# Designing a minibinder for a SleB domain cell wall hydrolase

The target is a cell wall hydrolase SleB domain-containing protein from Pseudomonadota.

Target sequence: MLMHAVAANDTKQRELTCLAKNVYYEARGEPLEGQFGVAEVTMNRVVDSRYPGTICEVVYQQRWDYLRKRNVGAFSWTEFDMVEEPQGRAWTTAMSVADAAFHGRRTQMLQGAVHYHAEHIQPSWSRGKEPVARIGRHTFYR

Starting binder sequence: MRTREEVEKAIEKTAKEFKKKYGSLLDPEAMAKSLVKSIKSEEQLEAYQTDEGILETIFEILAK

A model of the two together, with the target as the first chain:
């Protein structure tokens, strides 16, 4: 009982930390709704059978780029060597957003989105798709 | 054909120009460093022979 409760709490805290880090690095400086957008994309992947079933696995997922013959992080900050440790009010906000999204808070505008890009970027997969939302400097897609 | 050194310089230059033009959603030094680090073979240089190829690579890295 006690050992299982401690292990379950540790697992939950690791998952929350992975989600909060993803919000922090992907959306710090975005409006709060945009930070929820990133959290929701992450959670939408967790429940989608095409993706890994835990938050940390989703955040640190890699895929093979056949054209460039390299592994690509699902979230590019995970590839960077010199990532600054999360800190300050931006980190406190990211943790609050992650906690709310983990416990089920969703915005109606995202409608199951699993992709996004910054507004200046034209990834190949976005051609011919209609976005489901534009929030801050991000465009979201199902 | 660009050499590895020419590719590395072109990646760094393109990343800097991208940040200057489009602002703060990039860390161009970290991105360029990560991308250059991923090049392990001559075959991989094919994707970086033009600035357009480098730009497409940046788009694919930054899209989620």
């Amino acid at each position: 009982m006690l050992m299982h409760a401690v292990a379950a709490n540790d697992t939950k805290q690791r998952e929350l930390t992975c989600l909060a880090k993803n919000v922090y690095y992907e959306a710090r400086g975005e409006p709060l709704e945009g930070q929820f957008g990133v959290a929701e994309v992450t959670m939408n992947r967790v429940v989608d059978s095409r993706y890994p079933g835990t938050i940390c696995e989703v955040v640190y997922q890699q895929r093979w780029d056949y054209l460039r013959k390299r592994n690509v992080g699902a979230f590019s900050w995970t590839e960077f060597d010199m990532v600054e440790e999360p800190q300050g009010r931006a980190w406190t906000t990211a943790m609050s957003v992650a906690d709310a999204a983990f416990h089920g808070r969703r915005t109606q505008m995202l409608q199951g989105a699993v992709h996004y890009h910054a507004e200046h970027i034209q990834p190949s997969w976005s051609r011919g798709k209609e976005p489901v939302a534009r929030i801050g400097r991000h465009t979201f897609y199902r | 054909m660009r050499t590895r050194e020419e590719v590395e310089k072109a990646i760094e230059k393109t990343a800097k120009e991208f940040k200057k033009k489009y602002g703060s959603l990039l860390d161009p030094e970290a991105m360029a460093k990560s991308l250059v680090k991923s090049i392990k073979s001559e075959e991989q240089l094919e994707a970086y022979q033009t600035d357009e190829g480098i730009l497409e690579t940046i788009f694919e890295i930054l899209a989620k």

Nothing here has been tested in an assay: the structures and all effects on binding are computed predictions.

## The binder's last helix and outlying contacts

Is predicted binding preserved, improved or reduced with arginine in place of the binder's Thr57, tryptophan in place of Phe59 and aspartate in place of Glu60? Greatly reduced. In the starting design, Thr57 hydrogen-bonds to the target's Arg68, Phe59 rests on its Ile121 and Gln122, and Glu60 hydrogen-bonds to its Ser124. The variant has no reliable pose, so any explanation is a guess, though one arginine facing another could be unfavorable.

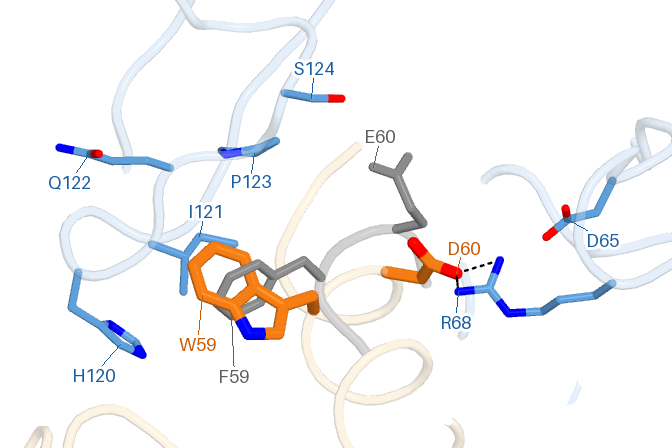
Aspartate at 60 and tryptophan at 59 near the target's Arg68, Ile121 and Ser124, with old side chains gray, new ones orange and target residues blue. Here and below, any dashes link polar atoms that lie close in one sampled model; the text goes by what most predictions agree on, which may be fewer bonds.

Before we order threonine in place of Phe59 and phenylalanine in place of Ala63, do they hurt predicted binding? Yes, it suffers. Thr59 keeps the target's Ile121 but loses Gln122, while Phe63 keeps the target's Trp125 and trades Pro123 for His115. The binder's Lys64 gains hydrogen bonds, but these apparently do not make up for the altered packing.

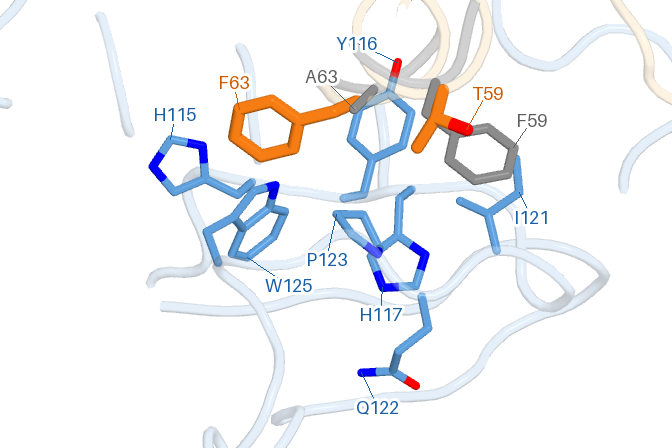
Phenylalanine at 63 and threonine at 59 with the target's His115, Ile121, Pro123 and Trp125.

Is weaker binding expected with methionine in place of Leu25 and glutamate in place of Lys37? No, comparable binding is expected. Leu25's contact with the target's Arg137 and Lys37's salt bridge to its Asp81 both disappear, as does the bridge from the binder's Glu43 to the target's Lys69. These contacts seem dispensable, but with nothing gained, the starting sequence remains the working design.

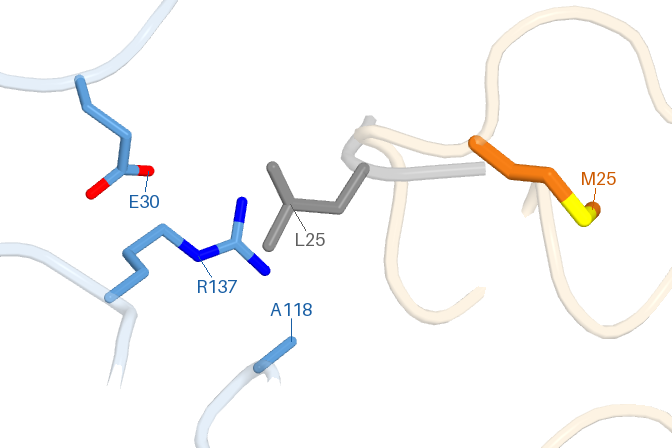
Methionine at 25 with the target's Glu30, Ala118 and Arg137.

What happens to predicted binding with methionine in place of Glu43 and serine in place of Ala63? It falls sharply, and the binder cannot be placed with confidence. Glu43 ordinarily pairs with the target's Lys69, and Ala63 sits against its Pro123 and Trp125. Since the previous variant tolerates losing that salt bridge, a polar hydroxyl between two nonpolar rings is a reasonable suspect, though it is not tested alone.

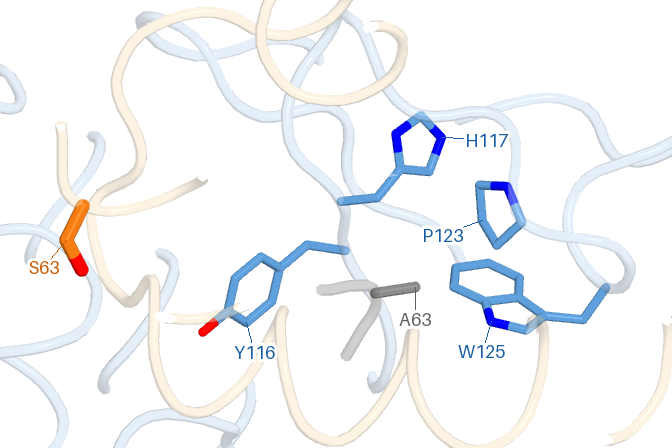
Serine at 63, overlaid on the working design's pose, near the target's Pro123 and Trp125.

Do threonine in place of Leu25, tyrosine in place of Ile61 and arginine in place of Lys64 hurt predicted binding? Yes, it weakens. Arg64 keeps lysine's salt bridge to the target's Glu26 and adds a hydrogen bond to its Ser76, while Thr25 only grazes the target's Arg137. Tyr61 reaches the target's Ser76 and Phe80, but the binder's Ala30 and Met31 lose their hold on Phe80. The new ring may be displacing existing packing.

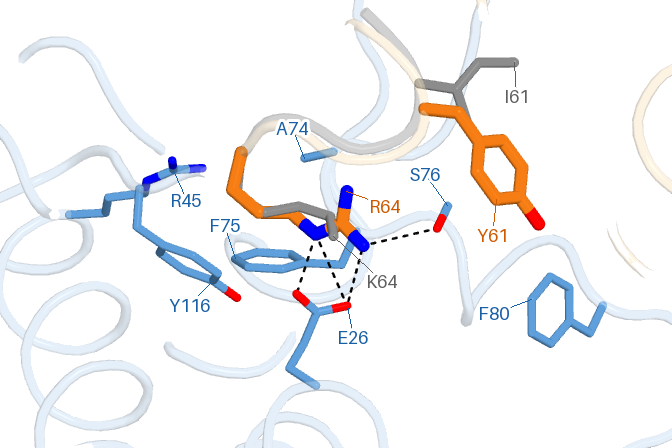
Arginine at 64 and tyrosine at 61 with the target's Glu26, Ser76, Phe80 and Tyr116.

## Along the target's Arg68, Lys69 and Arg70

Is a variant with tryptophan in place of both Leu35 and Gln44 expected to bind less well than the working design? Yes, far weaker binding is predicted. Leu35 lies against the target's Arg70, and Gln44 touches its Lys69 and hydrogen-bonds to that residue's backbone. Two large rings may not fit here, but no dependable pose emerges to show it.

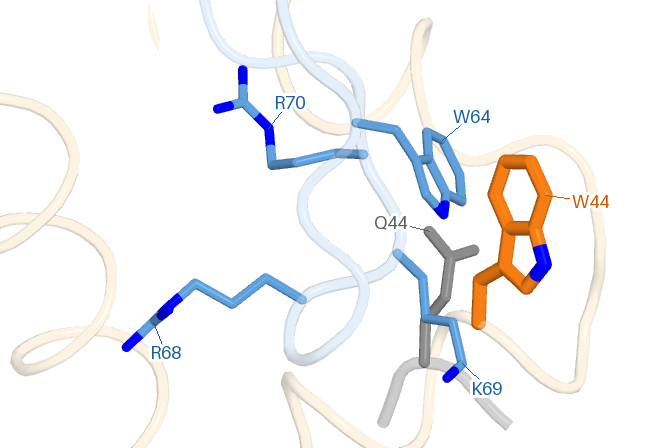
Tryptophan at 44 with the target's Arg68, Lys69 and Arg70.

Is predicted binding preserved with proline in place of Ser38, arginine in place of Glu56 and isoleucine in place of Leu62? No, it is reduced. Pro38 still touches the target's Arg70 but cannot make serine's hydrogen bond. Arg56 reaches the target's Leu67, and Ile62 keeps leucine's contact with its Ile121. Proline may also disturb the binder's second helix, where Ala30 and Met31 come away from the target's Phe80.

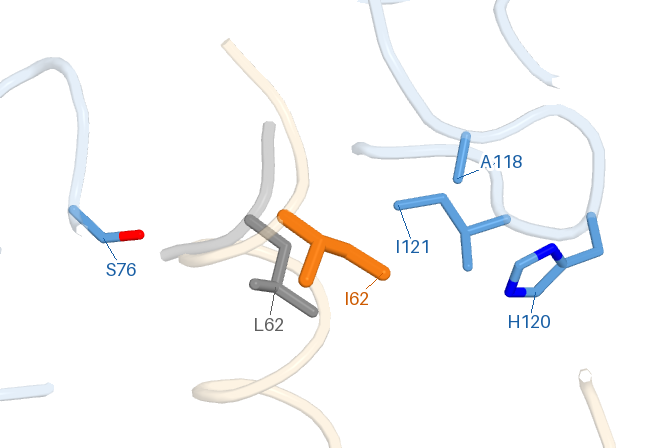
Isoleucine at 62 with the target's His120 and Ile121.

Before we order methionine in place of Leu25, histidine in place of Thr57 and glutamine in place of Ile61, is there a predicted cost? Yes, a large one, and no convincing pose forms. Met25 has already appeared in a neutral variant, which points toward the other two substitutions. Thr57 bonds to the target's Arg68, whereas Ile61 only brushes its Arg70 and Ser76, but these contacts do not settle the cause.

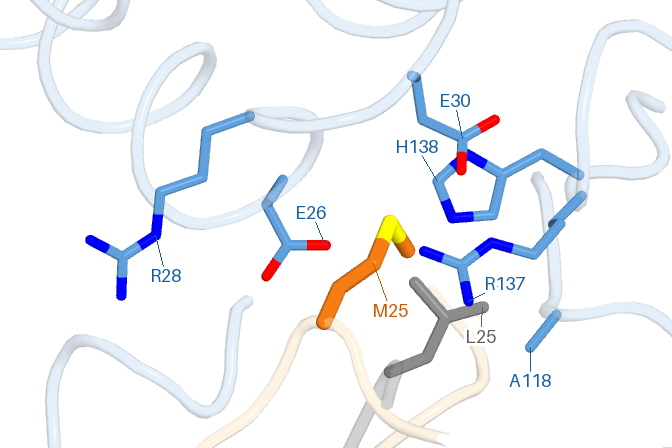
Methionine at 25 with the target's Arg28, Glu30 and Arg137.

Is weaker binding predicted with tyrosine in place of both Phe18 and Thr57? No, better binding is predicted. Phe18 hardly reaches the target's Ile121, whereas Tyr18 lies against its His120 and hydrogen-bonds to it. Tyr57 gives up threonine's hydrogen bond to the target's Arg68 but keeps the packing and bonds to its Asp65 and Arg70. A tyrosine hydroxyl can both donate and accept hydrogen bonds, which plausibly suits an acid and a base side by side.

The pose shifts, and the binder's Lys37 loses its salt bridge to the target's Asp81. Neither tyrosine can claim the gain alone, and both enter the working design.

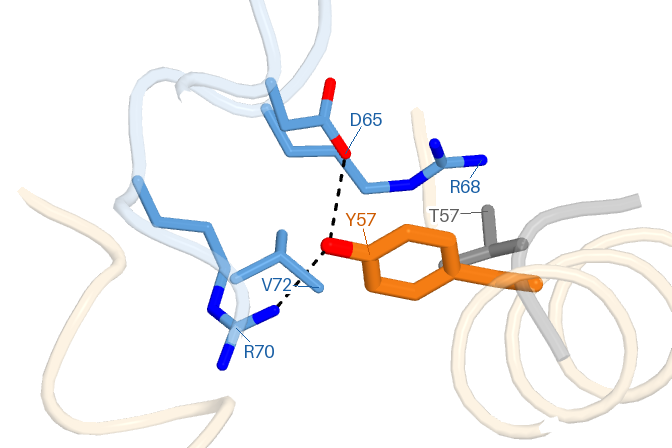
Tyrosine at 57 with the target's Asp65, Arg68 and Arg70.

How does predicted binding respond to phenylalanine in place of Met31, leucine in place of Tyr57 and arginine in place of Lys64? It drops steeply. Phe31 still meets the target's Phe80, and Arg64 still pairs with its Glu26. The clearest loss is at Leu57, which touches the target's Leu67 and Arg68 but has no hydroxyl to offer its Asp65 and Arg70.

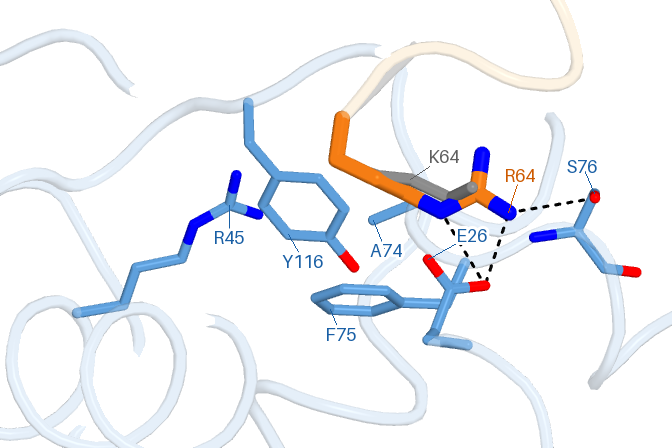
Arginine at 64 with the target's Glu26, Phe75, Ser76 and Tyr116.

## Around the target's Phe80 and Ile121

Do methionine in place of Leu25 and phenylalanine in place of Leu35 hurt predicted binding? No, they are essentially neutral. In the shifted pose, Leu25 touches the target's Tyr25, Arg28, Val83 and Glu84, and methionine keeps only Arg28. Phe35 holds the target's Arg70 but loses its Phe80, which the binder's Ala30 picks up. The changes may balance out, and neither substitution is kept.

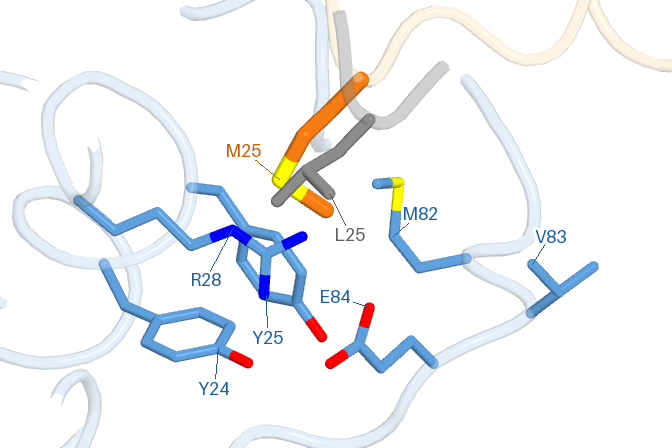
Methionine at 25 with the target's Tyr25, Arg28, Val83 and Glu84.

Is weaker binding expected with phenylalanine in place of Tyr18, glutamine in place of Phe59 and aspartate in place of Glu60? Yes, weaker binding is expected. Phe18 touches the target's His120 without a hydrogen bond, and Gln59 sets a polar group against its Ile121. The shorter Asp60 leaves the backbone of the target's Ser124 for a salt bridge with its Arg68. The binder's Tyr57 also loses its bond to the target's Asp65, so several losses may contribute.

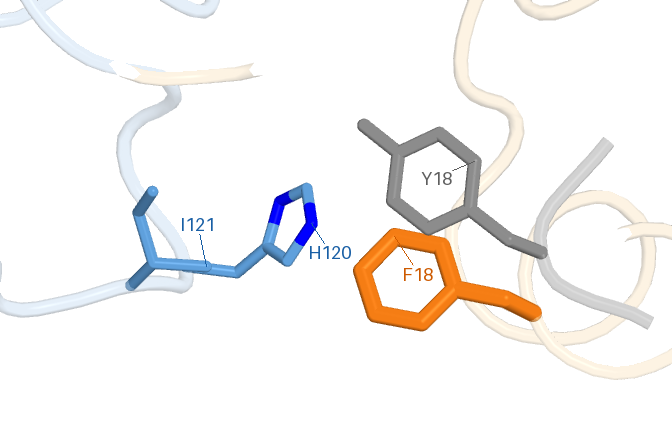
Phenylalanine at 18 with the target's His120 and Ile121.

Is predicted binding preserved, improved or reduced with threonine in place of Ser34, proline in place of Ala47 and methionine in place of Phe59? Improved. Thr34 stays on the target's Phe80 with an extra methyl group, Pro47 adds the target's Leu67 to alanine's contact with Arg68, and Met59 remains on the target's Ile121. The binder's Glu60 gains a hydrogen bond to the target's Ser124, and Ile61 settles on the target's Val72. A closer fit and a stiffer loop could explain the gain, and all three substitutions carry forward.

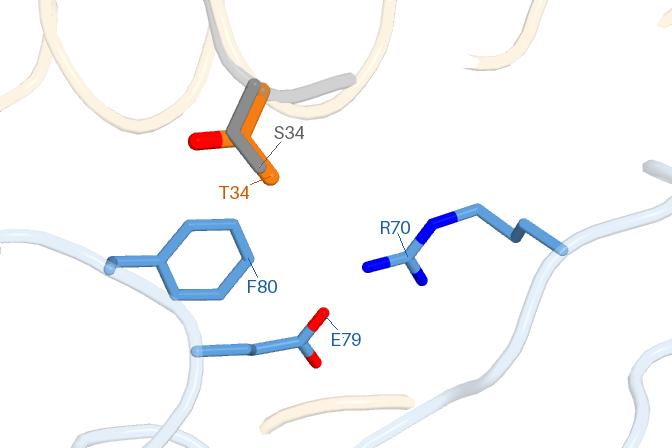
Threonine at 34 with the target's Arg70, Glu79 and Phe80.

Before we order valine in place of Leu26 and proline in place of Asp27, do they hurt predicted binding? No, they help. Leu26 covers the target's Phe80 and Met82. In the variant, Val26 keeps Phe80 and Pro27 takes over Met82, where aspartate made only glancing contact with the target's Asp81 and Val83. Removing an acid near another acid and stiffening the loop may both matter. The pair joins the working design, even though the binder's Leu25 loses contacts.

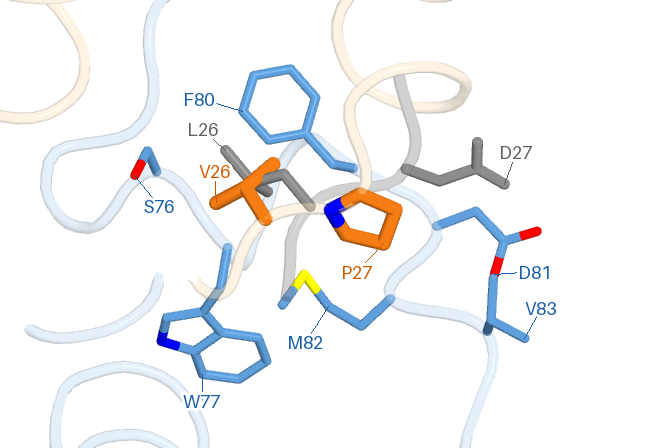
Valine at 26 and proline at 27 with the target's Phe80, Asp81 and Met82.

Are valine in place of Tyr57, serine in place of Ile61 and leucine in place of Ala63 expected to weaken binding? Yes, much weaker binding is predicted. Val57 cannot hydrogen-bond to the target's Asp65 and Arg70, and Ser61 loses its Val72. Leu63 reaches the target's His117 and Ile121 and keeps Pro123, but leaves Trp125. With the binder's Met31 also slipping off the target's Phe80, the damage looks widespread.

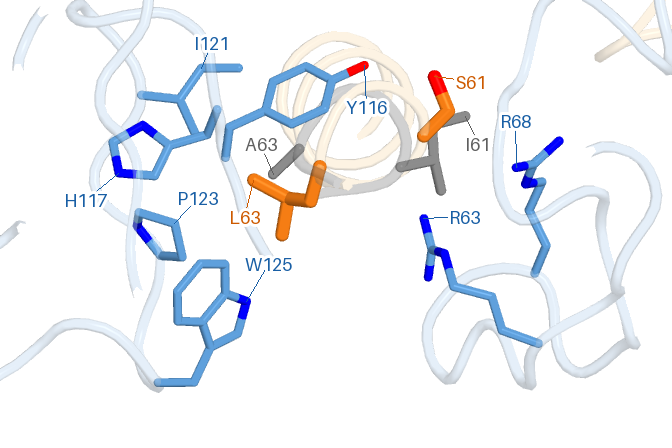
Leucine at 63 and serine at 61 with the target's Arg68, His117, Pro123 and Trp125.

## The target's Asp65 and its surroundings

What becomes of predicted binding with just phenylalanine in place of Met31 and leucine in place of Tyr57? It is greatly reduced, so this pair fares badly even with Lys64 left intact. Phe31 keeps the target's Phe80, but Leu57 touches only the target's Arg68, and the binder's Glu60 ends up close to the like-charged target Asp65. Losing tyrosine's hydrogen bonds is the likelier cause, although crowding by Phe31 cannot be excluded.

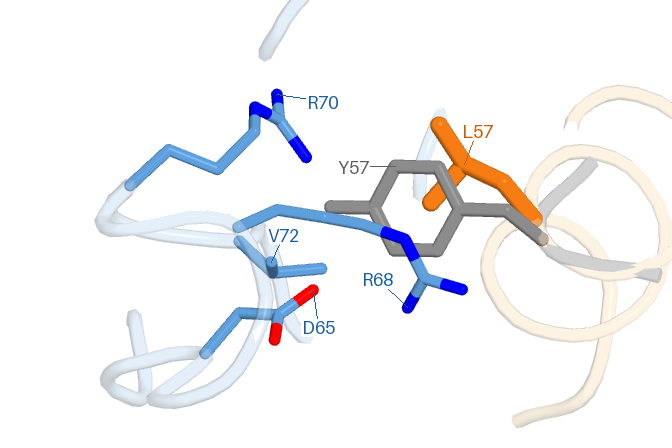
Leucine at 57 with the target's Asp65, Arg68 and Arg70.

Do asparagine in place of Val26 and aspartate in place of Met59 hurt predicted binding? Yes, severely. Both still touch their predecessors' partners, the target's Phe80 and Ile121, and Asn26 even hydrogen-bonds to its Ser76. However, polar groups pay a price for shedding water against nonpolar surfaces, which may explain the loss. The pose shifts, and the binder's Pro27 leaves the target's Met82.

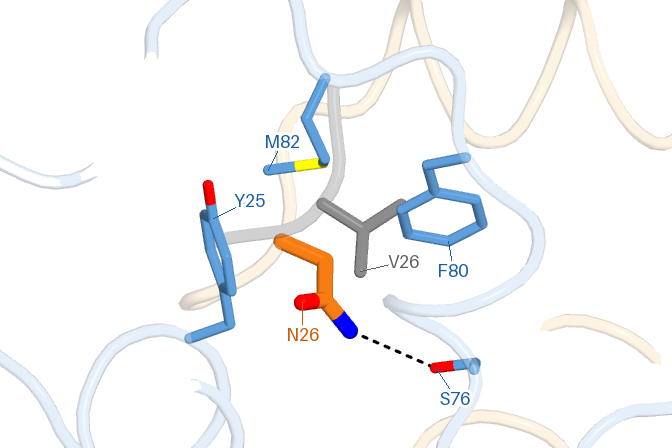
Asparagine at 26 with the target's Ser76, Phe80 and Met82.

Is weaker binding expected with tryptophan in place of both Ser38 and Tyr57? Yes, far weaker binding is predicted. Trp38 spreads from the target's Arg70 onto its Val72 and Glu79. Trp57 covers the target's Asp65, Arg68 and Val72 but makes neither of tyrosine's hydrogen bonds. The binder's Leu35 and Ile61 lose their usual partners, suggesting that the added bulk displaces useful packing.

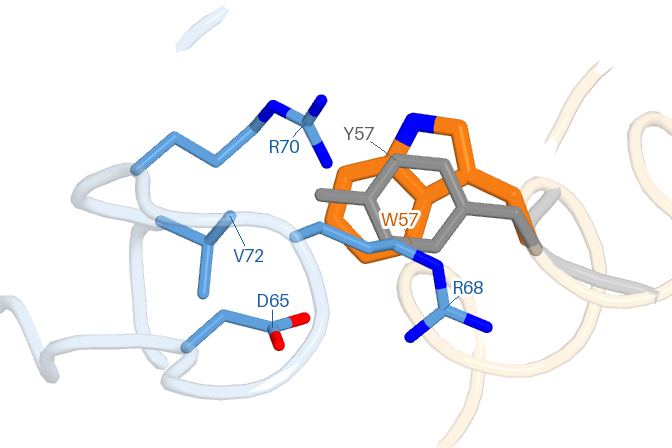
Tryptophan at 57 with the target's Asp65, Arg68, Arg70 and Val72.

Is predicted binding preserved with glutamate in place of Gln44, tryptophan in place of Pro47 and asparagine in place of Glu60? No, it falls a long way. Glu44 loses glutamine's hold on the target's Lys69 and Arg68 backbone, and Trp47 keeps Arg68 but loses the target's Leu67. Asn60 abandons the target's Pro123 and Ser124 and bonds to its Asp65, perhaps competing with the binder's Tyr57, whose bond to that residue disappears.

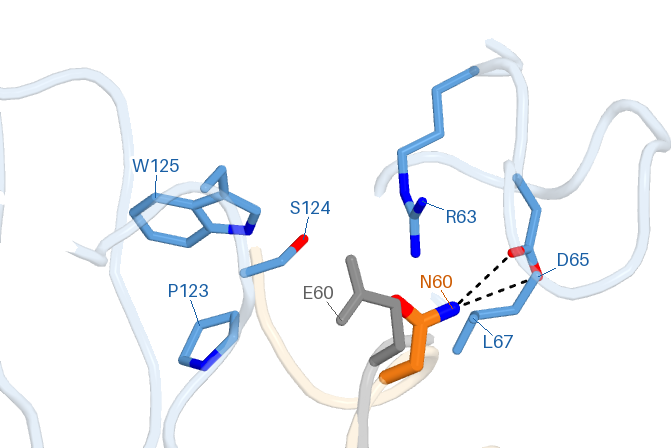
Asparagine at 60 with the target's Arg63, Asp65, Pro123 and Ser124.

## The interface as a whole

The best design overall carries Tyr18, Val26, Pro27, Thr34, Pro47, Tyr57 and Met59. It has a confidently modelled interface and is predicted to bind far better than the starting design.

Final binder sequence: MRTREEVEKAIEKTAKEYKKKYGSLVPPEAMAKTLVKSIKSEEQLEPYQTDEGILEYIMEILAK

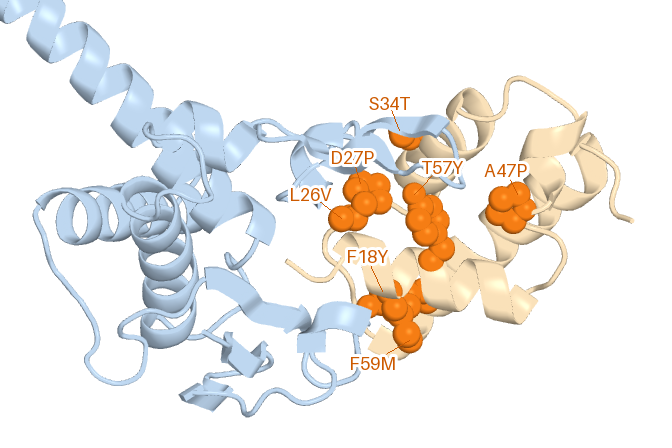
The final complex, with the target pale blue, the binder pale orange and side chains that differ from the start shown as orange spheres.

Because substitutions always come in groups, the preferences at individual positions are inferences. The predictions favor tyrosine at binder position 57, bridging the target's Asp65 and Arg70, and another at 18, bonded to its His120. They also favor a glutamate at 60, long enough to reach the target's Ser124, and an amide at 44 for the backbone of its Arg68. Lys64 pairs with the target's Glu26 and makes backbone bonds to its His115 and Tyr116, and no variant with arginine there does better.

Elsewhere, the predictions favor modest, mostly nonpolar side chains. Val26, Met31 and Thr34 gather around the target's Phe80, prolines at 27 and 47 meet its Met82 and Leu67, and Met59 and Ile61 cover its Ile121 and Val72. A small alanine at 63 suits the target's Pro123 and Trp125. The binder's contacts at 25 and 37 appear less important.

The predictions argue against polar replacements at binder positions 26 and 59, shorter side chains at 60, giving up tyrosine at 57, and crowding the target's Arg68 to Arg70 stretch with tryptophan.